# Side-chain swaps in a minibinder against RecX

The target was the regulatory protein RecX from Bacteroidota.

Target sequence: MDQHAQTYETALHKAASYCSLAERCISELKEKLNKWKVDESDQHKIIDYLIQEKYIDEKRFATAYAKDKFRYNKWGKIKISYQLNLKQINKDIIEHALKAIDDDEYNALILRLAKDKLKKIAFKSEHEKKGKLARFLSGKGFENEMIYKVLEELDFRNN

Starting binder sequence: SERQRRLKAEAERLYREAKRLAGEADEAIRAMLVAQYRAAMDDDDDLEETVAQLKDVIERLRFERRKARQ

Folding the sequences together gives this model.
Amino acid sequence: MDQHAQTYETALHKAASYCSLAERCISELKEKLNKWKVDESDQHKIIDYLIQEKYIDEKRFATAYAKDKFRYNKWGKIKISYQLNLKQINKDIIEHALKAIDDDEYNALILRLAKDKLKKIAFKSEHEKKGKLARFLSGKGFENEMIYKVLEELDFRNN
Amino acid sequence: SERQRRLKAEAERLYREAKRLAGEADEAIRAMLVAQYRAAMDDDDDLEETVAQLKDVIERLRFERRKARQ
Repeated sequence: MDQHAQTYETALHKAASYCSLAERCISELKEKLNKWKVDESDQHKIIDYLIQEKYIDEKRFATAYAKDKFRYNKWGKIKISYQLNLKQINKDIIEHALKAIDDDEYNALILRLAKDKLKKIAFKSEHEKKGKLARFLSGKGFENEMIYKVLEELDFRNN
Repeated sequence: SERQRRLKAEAERLYREAKRLAGEADEAIRAMLVAQYRAAMDDDDDLEETVAQLKDVIERLRFERRKARQ
């Protein structure tokens, strides 16, 4: 076995192992192959093989990513979408992944985060309270329409 | 506190670097960076998370710029 064939098989094995440990996207695999100094031709072959054998599936990755970030990191859809875009996931796949988040659970999370944050906010007025809550929820990546619905509900309940 | 001041200074430095790397063409990235930064400046609770997330964004933007230069 020549040196190149042994190097390729080693890289393929490492890449398959990497993909077996967790859902991976193509850009993450490319970063690993670059770190392992795999040449571009071998990278293409490895990526194509792993896609064909379903070690990598960008829809599967994006769906798992969206659910995980929503559930455990408490991110809104804007932030999830932005992070998937940084991972070079195409727009149609991102839209599909975001639909996997249950609407009722999504609305409940926004309200829960707002209520919990309200307990910790130092503010001088109702206007300042609303502003800080809105910026906090926006920073978590929630849509403005949803944020203002929650702010309106909380103001009613505080009366 | 001295730790909170250091974290705020670091967050500001990282935020400016992320904006520079994102440039005008990455408007969605810039909008999310602005939202994260403004939220962190309102409340010190999230400074460590904000710094960590800005470092991650910068790392990814630097990787993309190296690829574009190759």

Every structure and outcome described here reflects how a predictive model judged the interface, and none was measured in a laboratory.

## Alanine 28 to leucine

The first variant changed alanine 28 to leucine in the binder's second helix, and the modelled interaction got stronger. The starting design could not be placed reliably on RecX, whereas this variant took up a defined position, with Leu28 resting against the target's Ser81 and Tyr82. Leucine reaches farther than alanine and probably supplied a nonpolar surface that suited the tyrosine ring. This variant became the working design.

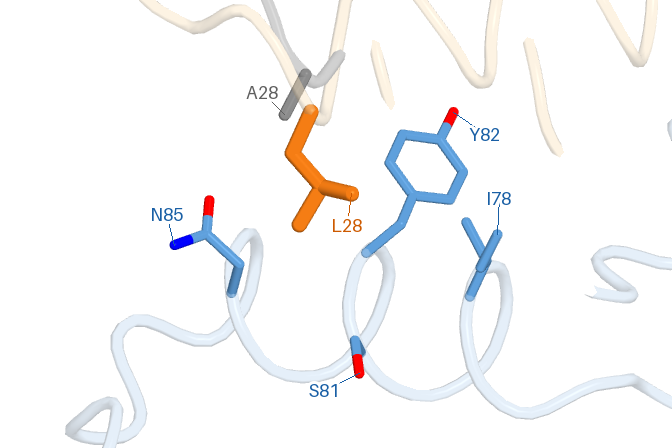
Alanine 28 to leucine, with the old side chain in gray, the new one in orange, and target residues Ile78, Ser81, Tyr82 and Asn85 in blue. Each close-up shows one of several predicted models, with close polar atoms joined by dashes; the discussion ignores those that don't recur across predictions.

## Valine 57 to isoleucine

Swapping valine 57 to isoleucine, in the binder's third helix, was disfavored by the calculation. Val57 had only grazed the target's Tyr82 and Leu86, and with isoleucine the binder's placement became uncertain. The light contact may have left less room for an extra carbon than it suggested. Valine was retained.

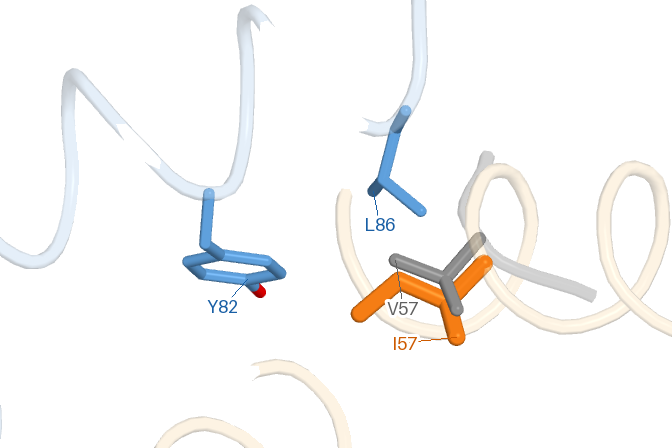
Valine 57 to isoleucine, shown with target residues Tyr82 and Leu86.

## Glutamine 53 to tyrosine

Changing glutamine 53 to tyrosine, also in the third helix, left the modelled interaction about the same. Where glutamine had brushed the target's Trp75, Lys79 and Gln83, tyrosine packed against them and hydrogen-bonded to Gln83. Elsewhere, binder Glu49 gained a salt bridge to target Lys140, binder Asp56 a hydrogen bond to target Gln83, and binder Phe63 contact with target Glu31.

The second helix, however, lost the packing of Leu28 on target Ser81 and of Met32 on target Ile78, along with the hydrogen bond from Gln36 to target Tyr82. Gains on one helix appeared to cancel losses on the other, and the swap was not kept.

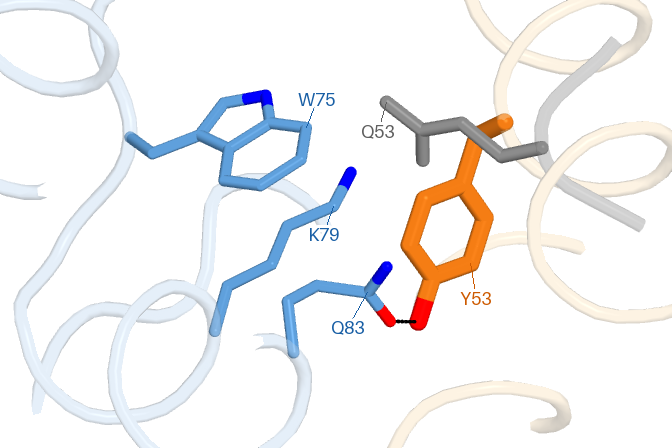
Glutamine 53 to tyrosine, shown with target residues Trp75, Lys79 and Gln83.

## Methionine 32 to phenylalanine

The modelled interaction became far weaker on changing methionine 32 to phenylalanine. From the second helix, Met32 had nestled among the target's Ile78, Lys79, Tyr82 and Gly141, but the variant had no dependable binding position. A flexible methionine can follow an uneven surface, which a rigid, broad ring probably could not do here. The working design kept Met32.

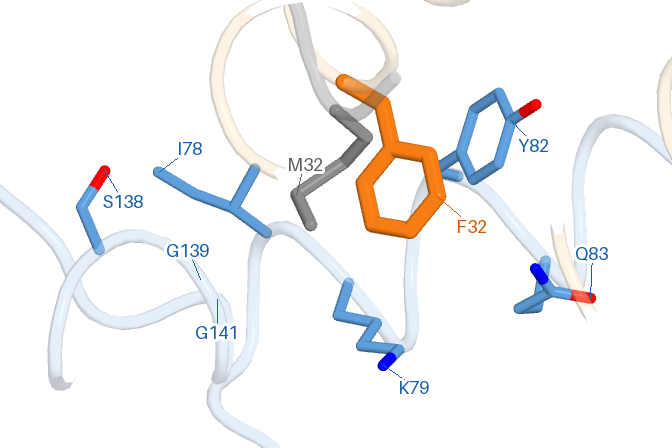
Methionine 32 to phenylalanine, with target residues including Ile78, Lys79, Tyr82 and Gly141.

## Arginine 38 to aspartate

The swap of arginine 38 to aspartate, farther along the second helix, was expected to hurt and was discarded. Arg38 had lain against the target's Arg135, and without it the predicted complex was unreliable. Although an acid might seem a better partner for arginine, the original contact was one of packing, and aspartate may have been too short to replace it. Aspartate is also less suited to a helix.

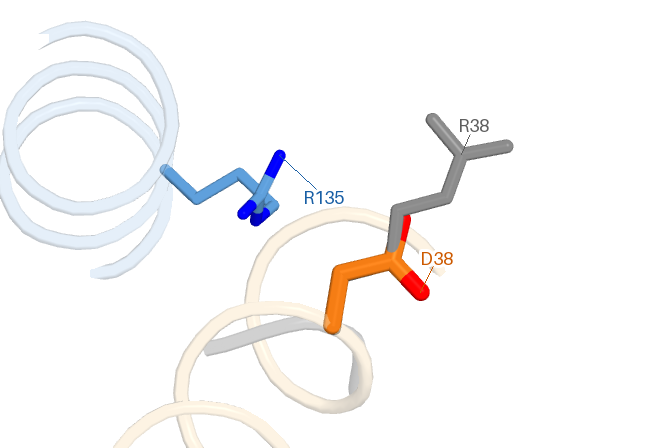
Arginine 38 to aspartate, shown with target residue Arg135.

## Aspartate 43 to arginine

The calculation strongly disfavored changing aspartate 43 to arginine, in the loop after the binder's second helix. Asp43 had formed a salt bridge with the target's Lys132, whereas the variant could not be positioned with confidence. Reversing the charge presumably turned attraction into repulsion on this lysine-rich part of RecX. Aspartate stayed.

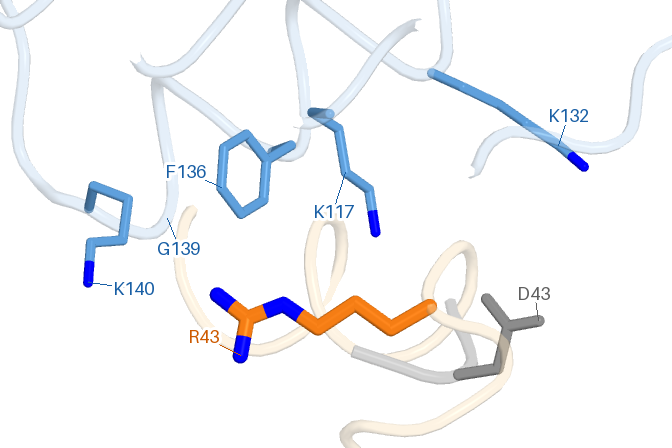
Aspartate 43 to arginine, with target residues including Lys117, Lys132 and Lys140.

## Alanine 39 to tyrosine

Taking alanine 39 to tyrosine made the modelled interaction much weaker. In the second helix, Ala39 had sat lightly against the target's Arg135, Phe136 and Gly139, and with tyrosine no convincing arrangement emerged. The helix probably passed too close to the target to admit a ring, and the working design was left unchanged.

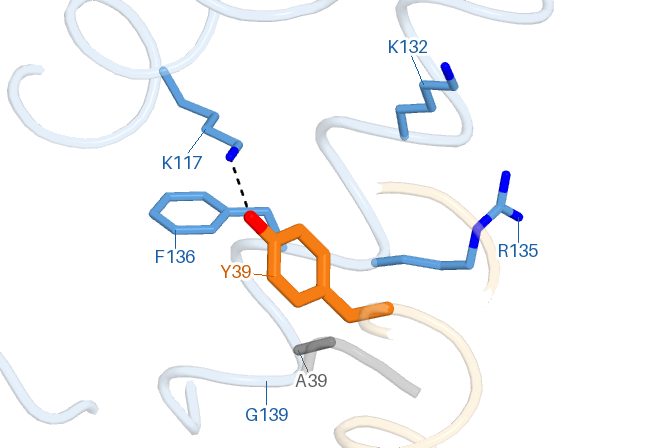
Alanine 39 to tyrosine, with target residues including Arg135, Phe136 and Gly139.

## Aspartate 45 to glutamate

The loop swap of aspartate 45 to glutamate was expected neither to help nor to hurt. Asp45 had made no consistent contact with RecX, while the longer glutamate reached the target's Lys117 and formed a salt bridge. Such a pair may gain little when it competes with water and restrains flexible side chains. The swap was not carried forward.

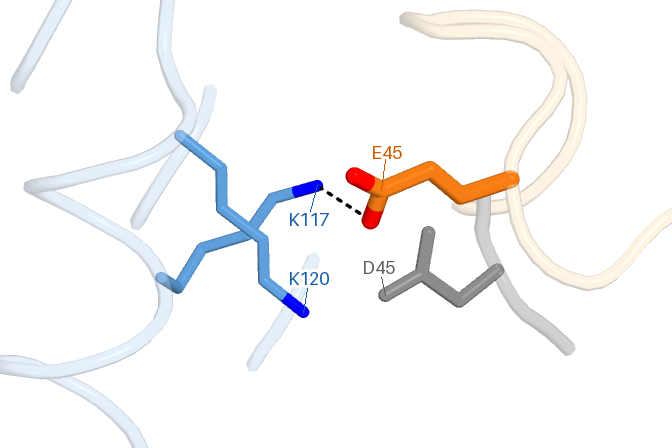
Aspartate 45 to glutamate, shown with target residues Lys117 and Lys120.

## Leucine 28 to proline

Changing leucine 28 to proline weakened the modelled interaction. Leucine's packing against the target's Ser81 and Tyr82 gave way to an ill-defined complex. Proline lacks both leucine's reach and the backbone amide hydrogen used in helical bonding, so it may have removed the contact and disturbed the second helix together. Leu28 remained.

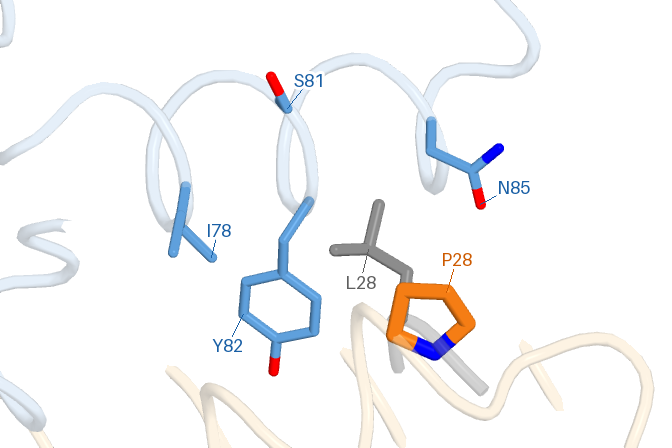
Leucine 28 to proline, with the variant superimposed on the earlier design's pose beside target residues Ile78, Ser81, Tyr82 and Asn85.

## Alanine 39 to tryptophan

Swapping alanine 39 to tryptophan was expected to hurt badly. Alanine's slight contact with the target's Arg135, Phe136 and Gly139 was again replaced by an uncertain placement. Both aromatic residues tried here thus behaved alike, which supported the inference that space was limited. Alanine was kept.

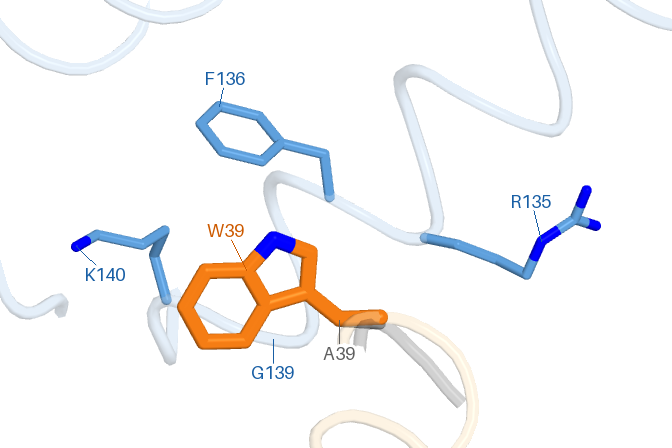
Alanine 39 to tryptophan, shown with target residues Arg135, Phe136, Gly139 and Lys140.

## Glutamate 64 to arginine

The calculation favored changing glutamate 64 to arginine in the third helix. Glutamate had hydrogen-bonded to the target's Gln88, and arginine bonded to its Asn85 instead. Binder Leu61 also came to pack against target Leu86, and binder Phe63 against target Glu31, although binder Lys67 now lay near the similarly charged target Lys30. The long hydrogen-bond donor may have helped this end of the helix settle onto RecX. The variant, carrying Leu28 and Arg64, became the working design.

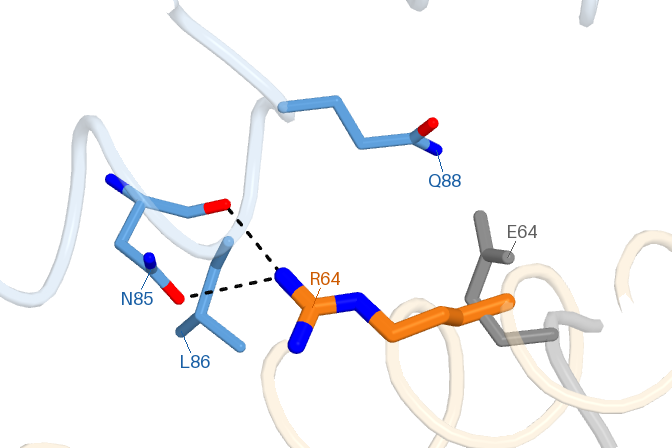
Glutamate 64 to arginine, shown with target residues Asn85, Leu86 and Gln88.

## Lysine 67 to glutamine

With the swap of lysine 67 to glutamine, near the end of the third helix, the modelled interaction grew stronger. Lys67 had held a positive charge close to the target's Lys30, which the neutral glutamine merely skimmed. Binder Phe63 gained packing against that same lysine, while binder Glu59 came near the negative charge of target Glu31. Relief of the lysine repulsion, together with the added packing, probably outweighed this new acidic pairing. Gln67 joined the working design.

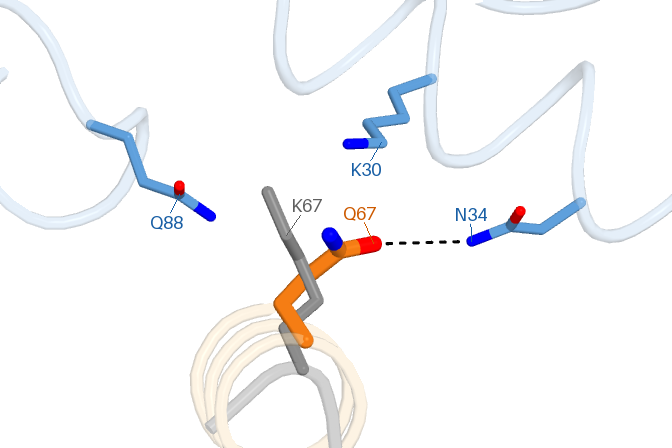
Lysine 67 to glutamine, shown with target residues Lys30, Asn34 and Gln88.

## Phenylalanine 63 to lysine

Changing phenylalanine 63 to lysine, in the third helix, was disfavored by the calculation. The ring had lain across the target's Ser27, Lys30 and Glu31, and lysine exchanged this for a salt bridge to Glu31. Binder Glu59 was no longer close to that glutamate, but binder Gln36 lost its packing on target Tyr82. Charged side chains also offer nonpolar carbon surfaces, and covering these seemed to be worth more here than pairing the charges. Phe63 was retained.

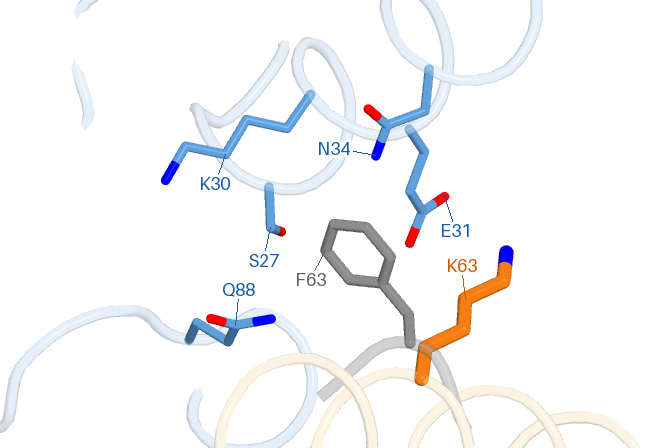
Phenylalanine 63 to lysine, with target residues including Ser27, Lys30 and Glu31.

## Leucine 33 to tyrosine

The modelled interaction weakened sharply on swapping leucine 33 to tyrosine, and the variant was set aside. Leu33, in the second helix, had made only glancing contact with the target's Tyr82, yet its replacement left the binder without a trustworthy position. That small contact did not explain so large an effect.

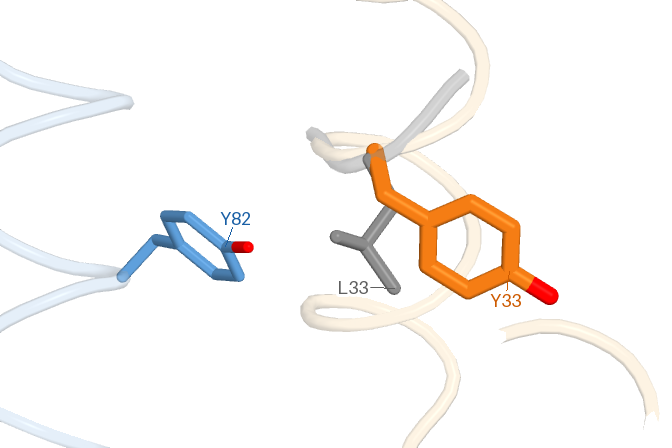
Leucine 33 to tyrosine, shown with target residue Tyr82.

## Leucine 33 to asparagine

Changing leucine 33 to asparagine was also heavily disfavored by the calculation. In place of a complex with leucine just reaching target Tyr82, the prediction again offered no reliable arrangement. Since a larger aromatic residue and a small polar one fared similarly, leucine's shape and nonpolar character may have supported the binder's own helix packing. Leu33 stayed in the working design.

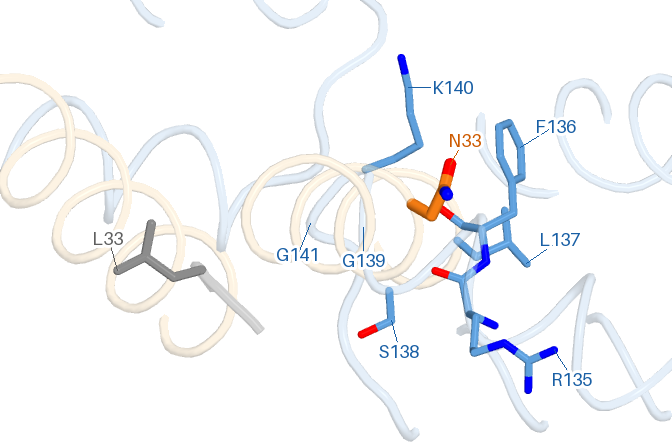
Leucine 33 to asparagine, with the variant overlaid on the earlier design's pose and target residues Arg135 through Gly141 drawn.

## Alanine 31 to tyrosine

The swap of alanine 31 to tyrosine, in the second helix, was expected to help. Ala31 had had no persistent contact with the target, whereas tyrosine packed against its Ile78. The ring probably filled open space and extended the nonpolar patch made by binder Met32, in contrast to position 39, where even alanine already touched RecX. Tyr31 was kept.

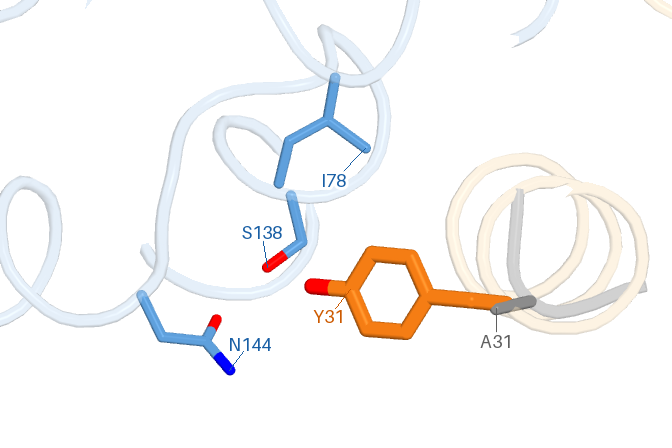
Alanine 31 to tyrosine, shown with target residues Ile78, Ser138 and Asn144.

## The design with Leu28, Tyr31, Arg64 and Gln67

The best design overall combined alanine 28 to leucine, alanine 31 to tyrosine, glutamate 64 to arginine and lysine 67 to glutamine. The calculation favored it far above the starting design, and its interface was predicted with confidence.

Final binder sequence: SERQRRLKAEAERLYREAKRLAGEADELIRYMLVAQYRAAMDDDDDLEETVAQLKDVIERLRFRRRQARQ

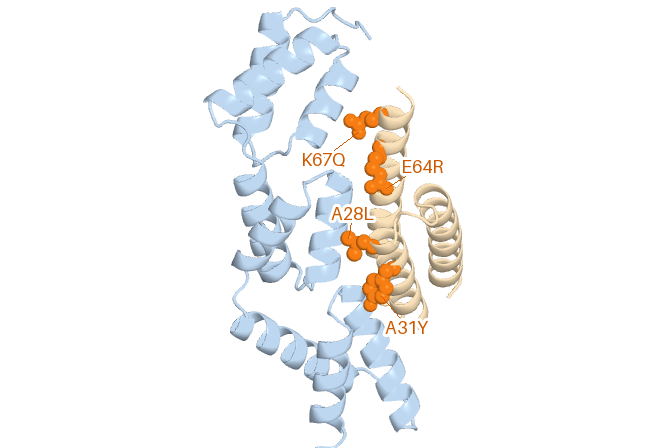
The whole final complex, with RecX in pale blue, the binder in pale orange and the side chains that differ from the start as orange spheres.

The predictions favored a largely nonpolar patch on the binder's second helix, facing target Ile78, Tyr82 and Leu86. It comprised leucine at 28, isoleucine at 29, an aromatic ring at 31 and a flexible methionine at 32. Alongside it, binder Ala35 packed against target Ser138, and binder Gln36 hydrogen-bonded to target Lys79 and Tyr82, although positions 29, 35 and 36 were never varied.

Toward the loop, the preferred binder residues were a small alanine at 39, a long arginine at 38 and an acid at 43. In the final model, Asp43 paired with target Lys117 rather than Lys132, while binder Asp42 formed a salt bridge with target Arg135.

On the third helix, Val57, Arg60 and Leu61 gathered around target Leu86, and Gln53 hydrogen-bonded to target Lys79. The calculation preferred an aromatic ring at 63 over target Lys30 and Glu31, arginine at 64 reaching target Asn85, and neutral glutamine at 67, which ultimately bonded to target Gln88.

The predictions argued against aromatic bulk at binder positions 32 and 39, proline at 28, aspartate at 38, isoleucine at 57, tyrosine or asparagine at 33, and positive charge at 43, 63 or 67. A new salt bridge was not enough to strengthen the modelled interaction, and light contact did not mean that a position was free to change. The favored swaps added packing or eased a repulsion while preserving the second helix's contacts.